# Shaping a minibinder against a bacterial response regulator

The binder covers an exposed helix and a neighbouring proline-rich stretch on its target, a response regulator from a bacterial two-component system. The helix presents hydrophobic side chains between an acidic end and a basic end.

Target sequence: MLARILIVEDHPDSREILRIQIERLGYGVIEARSGEEAIEKALAQNPDLIIMDLRLPGINGIEATVVLKQSSNTSHIPVIAHSASREENCKAEALKAGMVEFLPKPTPPKVFAEVLQRHLGMSTEGQYRRAGGN

Starting binder, 83 residues: SKMRKELIKVFKKYLLKIAKRNGKEEYFEEDIDEELEYYAKGRKSAEDYAKAFKKVLVYYQLDYSKEELEEFYEEVKKIFEEN

The predicted pose of the binder on its target:
Amino acid sequence: MLARILIVEDHPDSREILRIQIERLGYGVIEARSGEEAIEKALAQNPDLIIMDLRLPGINGIEATVVLKQSSNTSHIPVIAHSASREENCKAEALKAGMVEFLPKPTPPKVFAEVLQRHLGMSTEGQYRRAGGN
Amino acid sequence: SKMRKELIKVFKKYLLKIAKRNGKEEYFEEDIDEELEYYAKGRKSAEDYAKAFKKVLVYYQLDYSKEELEEFYEEVKKIFEEN
């Protein structure tokens, strides 16, 4: 079964590029443009992992993660922070909210692929290789 | 298609040149042709290709000059005009 990744990004161009990265790695993609939409779609579509921008309109990514971790229906879903901020305080807040990883913007595609594989429980040098010319 | 393969070569040429100058060549060292085809999917004009190219540059925070973007556009435009 194809893992499905919920990507949460308010900027449409950035969201498009991120979607393409995830699709190329062989995952399905669910898109959200806000923290509220992320919560709604996590409940409705049960993604296998969430990539969460920390700065979002309305509730921010940390606030959205706290809500997700408080619900039995979504608390199991790993949440990866995706942030332009490199401050240690911001990383500490993300981890305290229950996020499993903190990725800076931009993250090298190889690192992105490795982090996704780590948290989806998938063992795959073949899937990791992106070089599958298929 | 043959035209798409030519367009991907131009995309790759300029992306790798700019990435190298930005110290980010390692972001794109592995075979990226498949990824670039996804960026190009469904695009039917030189303008669409230039727009996609700029989105990628901004996403990866690659500094570029106006001249570099114009050179990319002109090469892509020639490919569309010849096909």
């Amino acid at each position: 079964m194809l893992a499905r990744i919920l990507i949460v990004e308010d900027h449409p161009d950035s969201r498009e590029i991120l979607r393409i990265q995830i699709e190329r790695l062989g995952y399905g993609v669910i898109e959200a443009r806000s923290g509220e939409e992320a919560i709604e779609k996590a409940l409705a579509q049960n993604p296998d992992l969430i990539i969460m921008d920390l700065r979002l309109p309305g509730i921010n990514g940390i606030e959205a993660t706290v809500v997700l971790k408080q619900s039995s229906n979504t608390s199991h879903i790993p949440v990866i922070a995706h942030s332009a901020s490199r401050e240690e305080n911001c990383k500490a807040e993300a981890l305290k909210a229950g996020m499993v990883e903190f990725l800076p913007k931009p993250t090298p595609p190889k690192v992105f692929a490795e982090v996704l594989q780590r948290h989806l429980g998938m063992s795959t040098e073949g899937q990791y290789r992106r070089a599958g010319g298929n | 298609s043959k035209m798409r393969k030519e367009l991907i070569k131009v995309f790759k040429k300029y992306l790798l040149k700019i990435a190298k100058r930005n110290g980010k060549e390692e972001y794109f060292e592995e075979d990226i042709d498949e990824e670039l085809e996804y960026y190009a999917k469904g695009r039917k004009s030189a303008e669409d290709y230039a727009k996609a190219f700029k989105k990628v540059l901004v996403y990866y925070q690659l500094d570029y000059s106006k001249e570099e973007l114009e050179e990319f556009y002109e090469e892509v435009k020639k490919i569309f005009e010849e096909n």

Initially, the binder's third and fourth helices lie against the target helix, from Asp13 to Arg24, while binder Tyr27, Tyr60 and Gln61 meet the target stretch from Lys105 to Pro109. Every structure and binding outcome here is computed, not measured. Each candidate makes replacements in the baseline, the best binder so far, and is judged against it.

## 1. Y27M+E30F

What happens with methionine in the second helix and phenylalanine in the following loop? The pair is expected to reduce affinity and is dropped. Phe30 gains firmer contact with target Lys110, but Met27 keeps only Pro106 and Pro108 of tyrosine's partners, losing Thr107 and Pro109. A flexible chain may cover prolines less well than a ring.

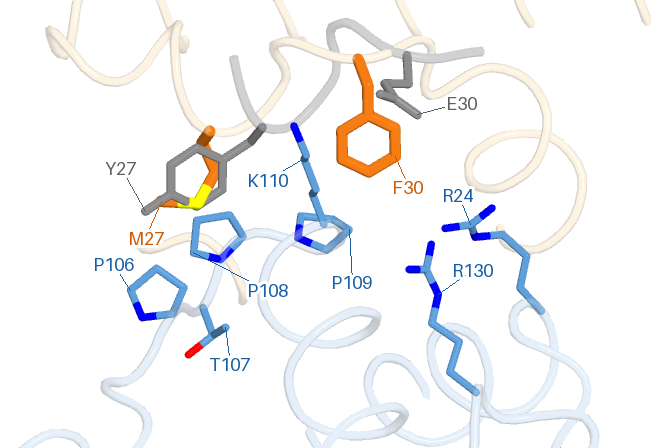
Y27M+E30F beside target Pro106 to Lys110, with old side chains gray, new ones orange and target residues blue. Dashes in these pictures mark polar contacts in a single prediction; the description keeps to bonds found in a majority of the models.

## 2. Y27K+E34K+E35A

Can the binder take more positive charge? This candidate is predicted to be very harmful, and no reliable placement emerges. Binder Glu34 and Glu35 both meet target Arg24 in the baseline, so charge repulsion and a lost salt bridge are plausible causes, as is losing the Tyr27 ring.

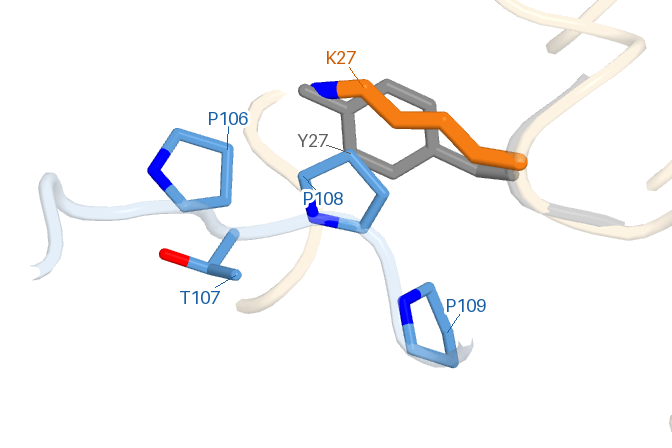
Y27K laid onto the earlier pose, beside target Pro106 to Pro109.

## 3. K55S+Y59F

What if the fourth helix loses a charge and its tyrosine at 59 loses a hydroxyl? The combination is predicted to be harmless but no improvement, so the baseline stays. Ser55 trades salt bridges with target Asp13 and Glu16 for a hydrogen bond to Asp13. Phe59 gives up a hydrogen bond to target Gln21 but reaches Leu18. Gains and losses may cancel.

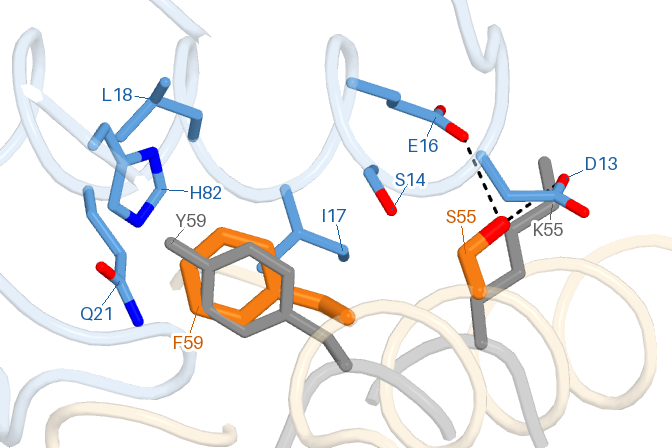
K55S+Y59F with target Asp13, Glu16, Leu18 and Gln21.

## 4. Y59F

How does Y59F fare alone? It is expected to enhance affinity and enters the baseline. The ring still meets target Ser14 and Ile17, exchanging Gln21 for Leu18, which suggests that this site prefers a nonpolar ring tip. By comparison, K55S probably offsets that benefit in the previous candidate.

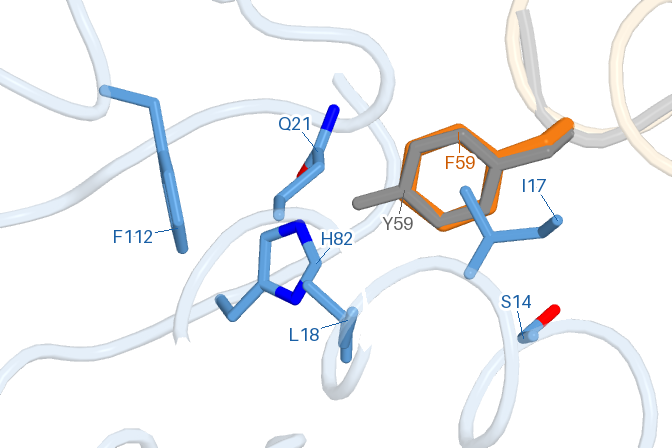
Y59F among target Ser14, Ile17, Leu18 and Gln21.

## 5. Y27A+Y60D

What follows from removing both tyrosines near the prolines? Predicted affinity hardly moves, and neither replacement is kept. Both positions lose target Pro109 and reach Pro106, and position 60 loses its hydrogen bond to Gln21. Binder Lys24, Phe28 and Ile32 pick up proline contacts, perhaps compensating.

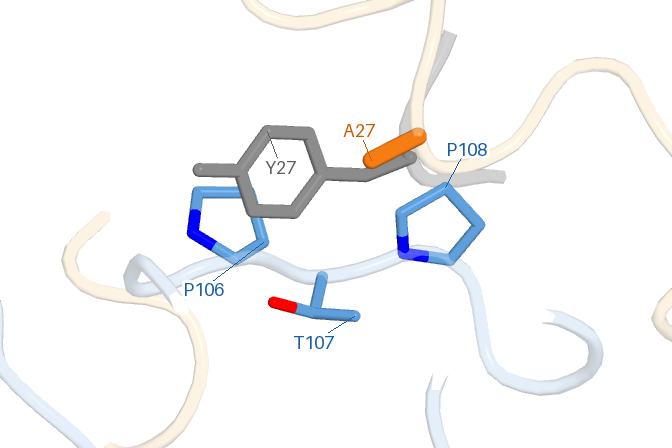
Y27A near target Pro106 to Pro108, with the old binder laid onto the new pose.

## 6. E29W

Suppose a loop glutamate with no lasting target contact becomes tryptophan: what then? By the model, this candidate is much less likely to bind. Trp29 spans target Pro106 to Pro109, but binder Tyr27 loses Pro109, Tyr38 loses Glu23, and Lys55 loses its salt bridge to Asp13. Accommodating the ring may disturb the wider interface.

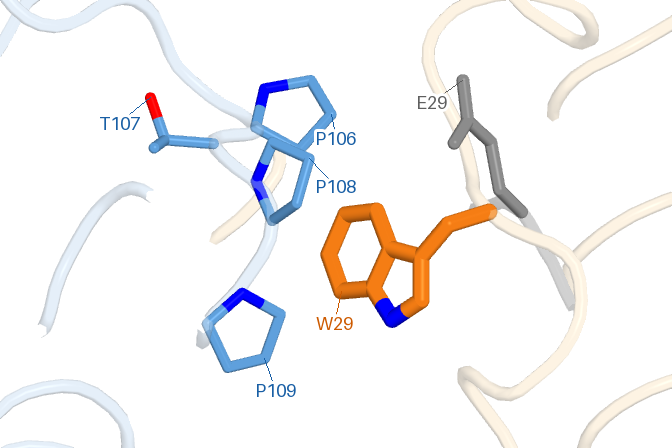
E29W beside target Pro106 to Pro109, with the old binder laid onto the new pose.

## 7. E35R

How does a charge reversal in the third helix play out? It is predicted to be harmful. Arg35 keeps contact with target Arg24 and adds Pro109, but brings positive charges together. New salt bridges from binder Asp31 and Glu34 to Arg24 apparently fail to cover the cost.

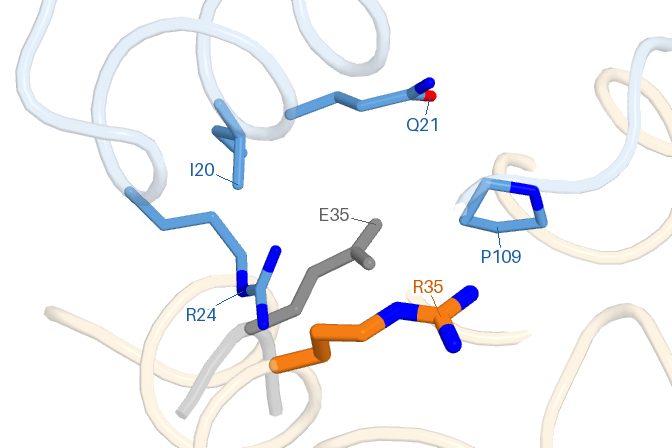
E35R near target Arg24 and Pro109.

## 8. R43N

Can asparagine stand in for a loop arginine? The replacement is expected to reduce affinity sharply. Binder Arg43 forms a salt bridge with target Glu16, whereas the shorter, neutral Asn43 has no persistent partner. That charge pair appears to be an important anchor.

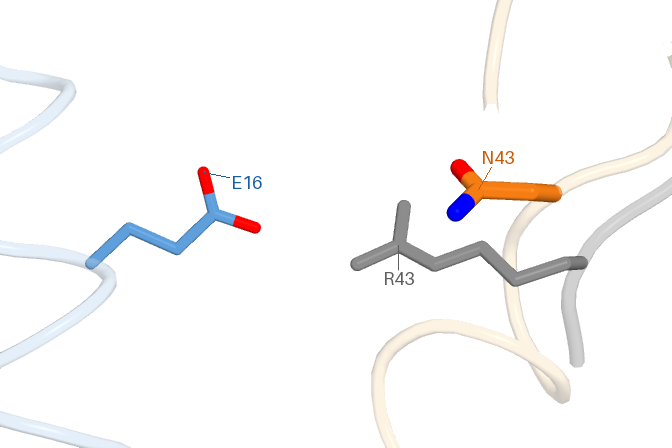
R43N opposite target Glu16.

## 9. F59L

Would a smaller hydrophobic side chain serve at position 59? Binding becomes far less likely in the model. Leu59 only grazes target Ser14 and Pro106, giving up Ile17 and Leu18, and the binder shifts position. The broad phenylalanine ring probably helps seat the fourth helix.

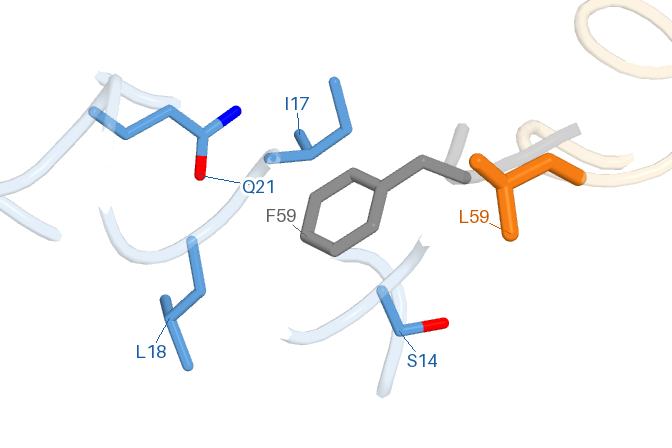
F59L with target Ser14, Ile17, Leu18 and Gln21.

## 10. E34D+F59Q+Q61F

What if phenylalanine and glutamine swap places while binder Glu34 shortens? A large loss of affinity is expected, and the binder's placement is uncertain. The replacements remove the ring lying against target Ile17 and Leu18, along with the glutamine that hydrogen-bonds to the target's Lys105 backbone. No single cause can be isolated.

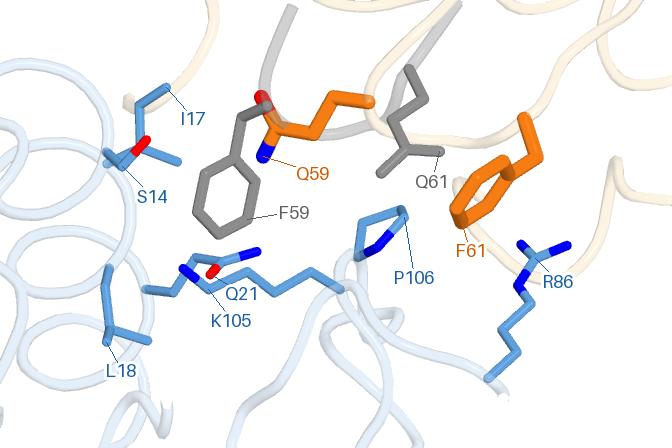
F59Q+Q61F near target Ile17, Leu18, Lys105 and Pro106.

## 11. E29D

Does shortening an acidic loop residue matter? The change is predicted to be harmful. Neither side chain touches the target consistently, so contacts do not explain the result.

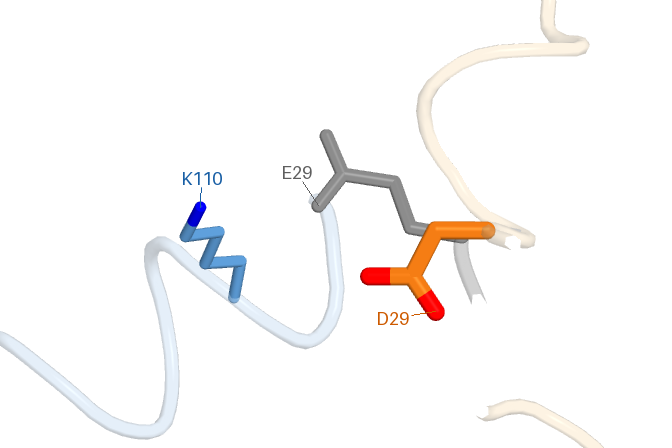
E29D with target Lys110.

## 12. E35L+Y38F+K55A

How does a more hydrophobic binding face perform? It is expected to reduce affinity greatly. Leu35 adds target Pro109, but Phe38 loses Ile20, and Ala55 cannot form salt bridges with Asp13 and Glu16. Extra nonpolar surface seems a poor exchange for those interactions.

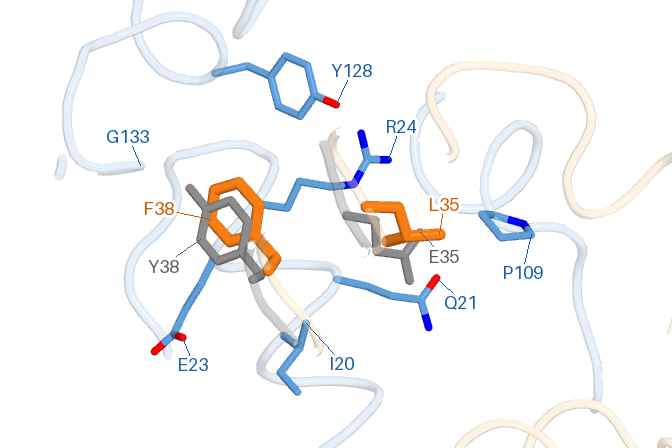
E35L+Y38F near target Ile20, Glu23, Arg24 and Pro109, with the old binder laid onto the new pose.

## 13. Y38R+Y39M+K55R

What about long, flexible side chains at 38 and 39, with arginine at 55? The prediction is severe harm, with no dependable bound arrangement. Both tyrosines cover target Ile20 in the baseline, so losing their rings may matter. Arg55 preserves charge but changes shape, and could also contribute.

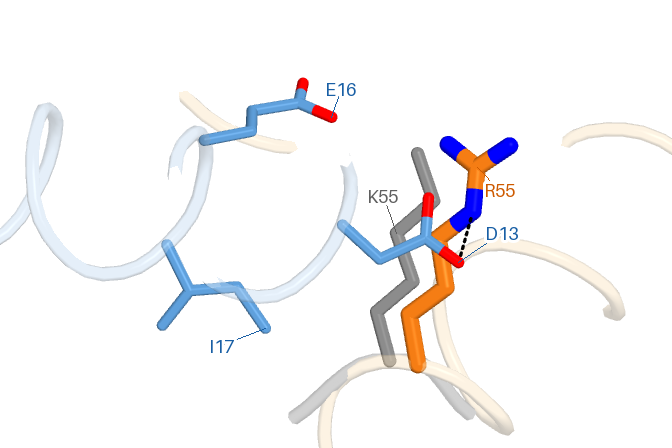
K55R beside target Asp13, Glu16 and Ile17.

## 14. K55A

What does K55A do by itself? It makes binding less likely, by the model. Ala55 still touches target Asp13 and Ile17, but the salt bridges to Asp13 and Glu16 disappear, suggesting that lysine's charge is useful. The penalty is smaller than in candidate 12, so the other replacements probably add harm there.

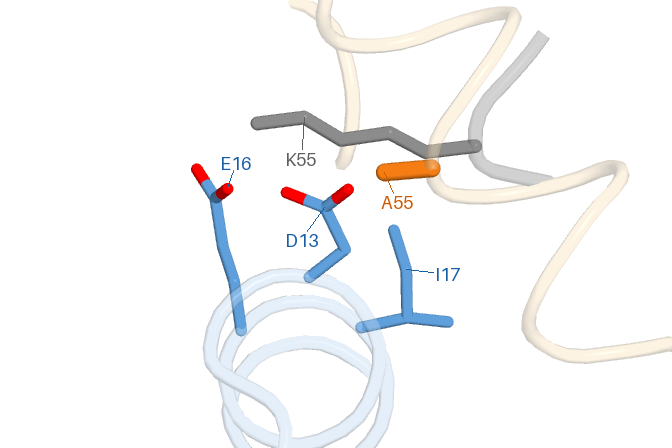
K55A facing target Asp13, Glu16 and Ile17.

## 15. Y27W+E35R+Y60F

What happens when E35R accompanies two aromatic replacements? Together they are expected to enhance affinity greatly, and all join Y59F in the baseline. Trp27 extends tyrosine's coverage of target Pro108 and Pro109 to Pro106 and Thr107. Phe60 keeps Pro109 without the hydrogen bond to Gln21. Arg35 again sits near target Arg24, which gains a salt bridge from binder Glu34.

A broad aromatic face suits proline rings, and E35R alone is predicted to hurt, so the aromatic changes are the likelier source of the gain. Neither is tested alone, however.

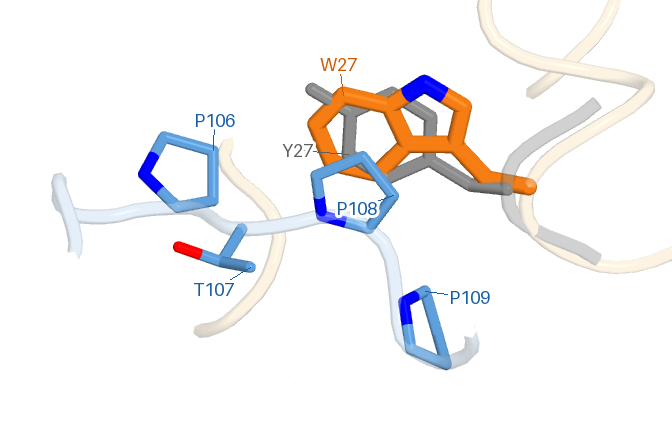
Y27W against target Pro106 to Pro109.

## 16. A52I+Y64H

Can positions without regular target contacts make a difference? This pair is predicted to be helpful and is carried forward. Ile52, in the fourth helix, brushes target Glu16, Ile17 and Ile20, while loop residue His64 still has no stable partner. Binder Phe60 gains target Gln21, and Tyr39 loses Ile17. The helix may settle more snugly, but these contacts explain little.

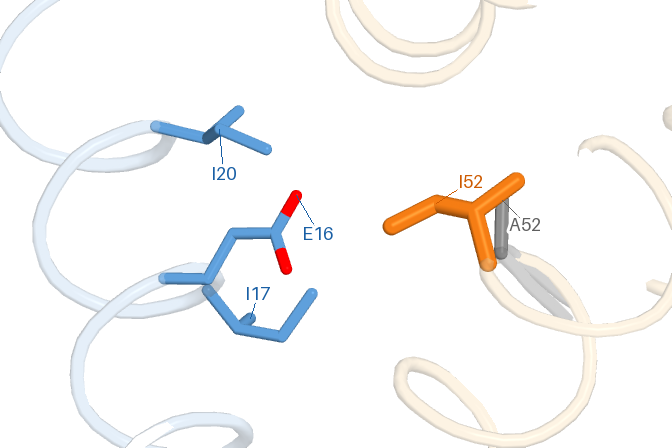
A52I near target Glu16, Ile17 and Ile20.

## 17. V56A+F59W

How does a larger ring fare with a smaller neighbour? Lower affinity is expected, so the baseline stands. Trp59 retains target Ser14, Ile17 and Leu18 and adds His82, while Ala56, like valine, only skims Ile17. The contacts show no obvious cause; tryptophan may fit awkwardly, or valine may supply useful support.

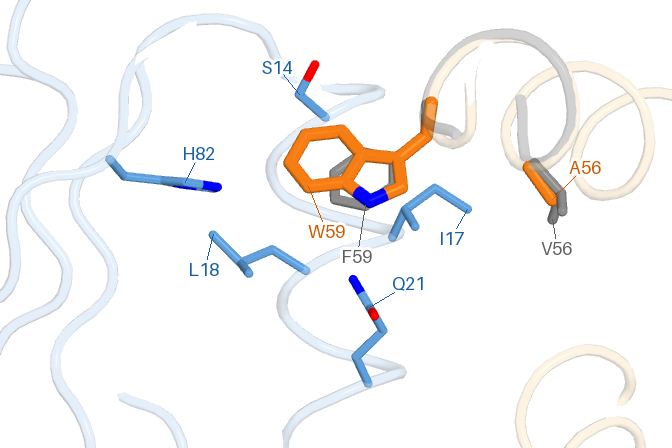
V56A+F59W with target Ser14, Ile17, Leu18 and His82.

## 18. W27Y+R35E+F59Y

What if these positions regain their starting residues? The reversal is predicted to be harmful and is not kept. Tyr27 and Tyr59 touch the same target residues as the rings they replace. Glu35 relieves the like-charge pairing with target Arg24 and hydrogen-bonds to Gln21, which binder Phe60 no longer touches. Ring size and polarity may matter more than which neighbours are reached.

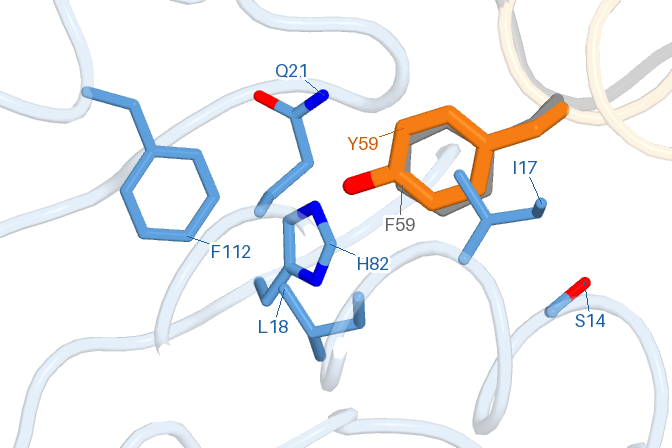
F59Y among target Ser14, Ile17, Leu18 and Gln21.

## What this target wants from a binder

The best design is candidate 16, carrying Y27W+E35R+A52I+Y59F+Y60F+Y64H. Its interface is modelled with confidence, and it is predicted to be far more likely to bind than the start.

Final sequence: SKMRKELIKVFKKYLLKIAKRNGKEEWFEEDIDERLEYYAKGRKSAEDYAKIFKKVLVFFQLDHSKEELEEFYEEVKKIFEEN

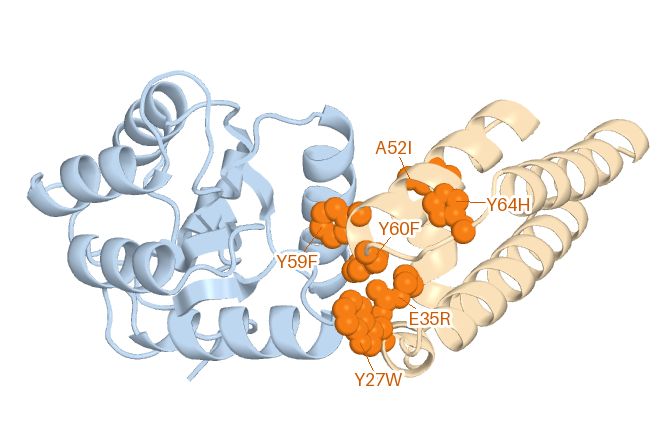
The final complex, with the target pale blue, the binder pale orange and side chains that differ from the start as orange spheres.

The predictions favor phenylalanine at binder position 59, against target Ser14, Ile17 and Leu18. They also favor positive partners for the helix's acidic end: binder Arg43 for Glu16, and Lys55 for Asp13 and Glu16. Over the target's prolines, the preferred design places Trp27 and Phe60, with Gln61 hydrogen-bonding to the target backbone. Binder Tyr38 and Tyr39 cover target Ile20, Glu23 and Arg24, while binder Glu34 pairs with that arginine. Trp27, Arg35, Ile52, Phe60 and His64 have support only in combinations.

The predictions argue against shrinking Phe59 or restoring its hydroxyl, removing the charge at 43 or 55, introducing Arg35 alone, and replacing Glu29 with tryptophan or aspartate. Overall, they favor well-fitted aromatic rings on the target's nonpolar patches, with the salt bridges alongside them intact.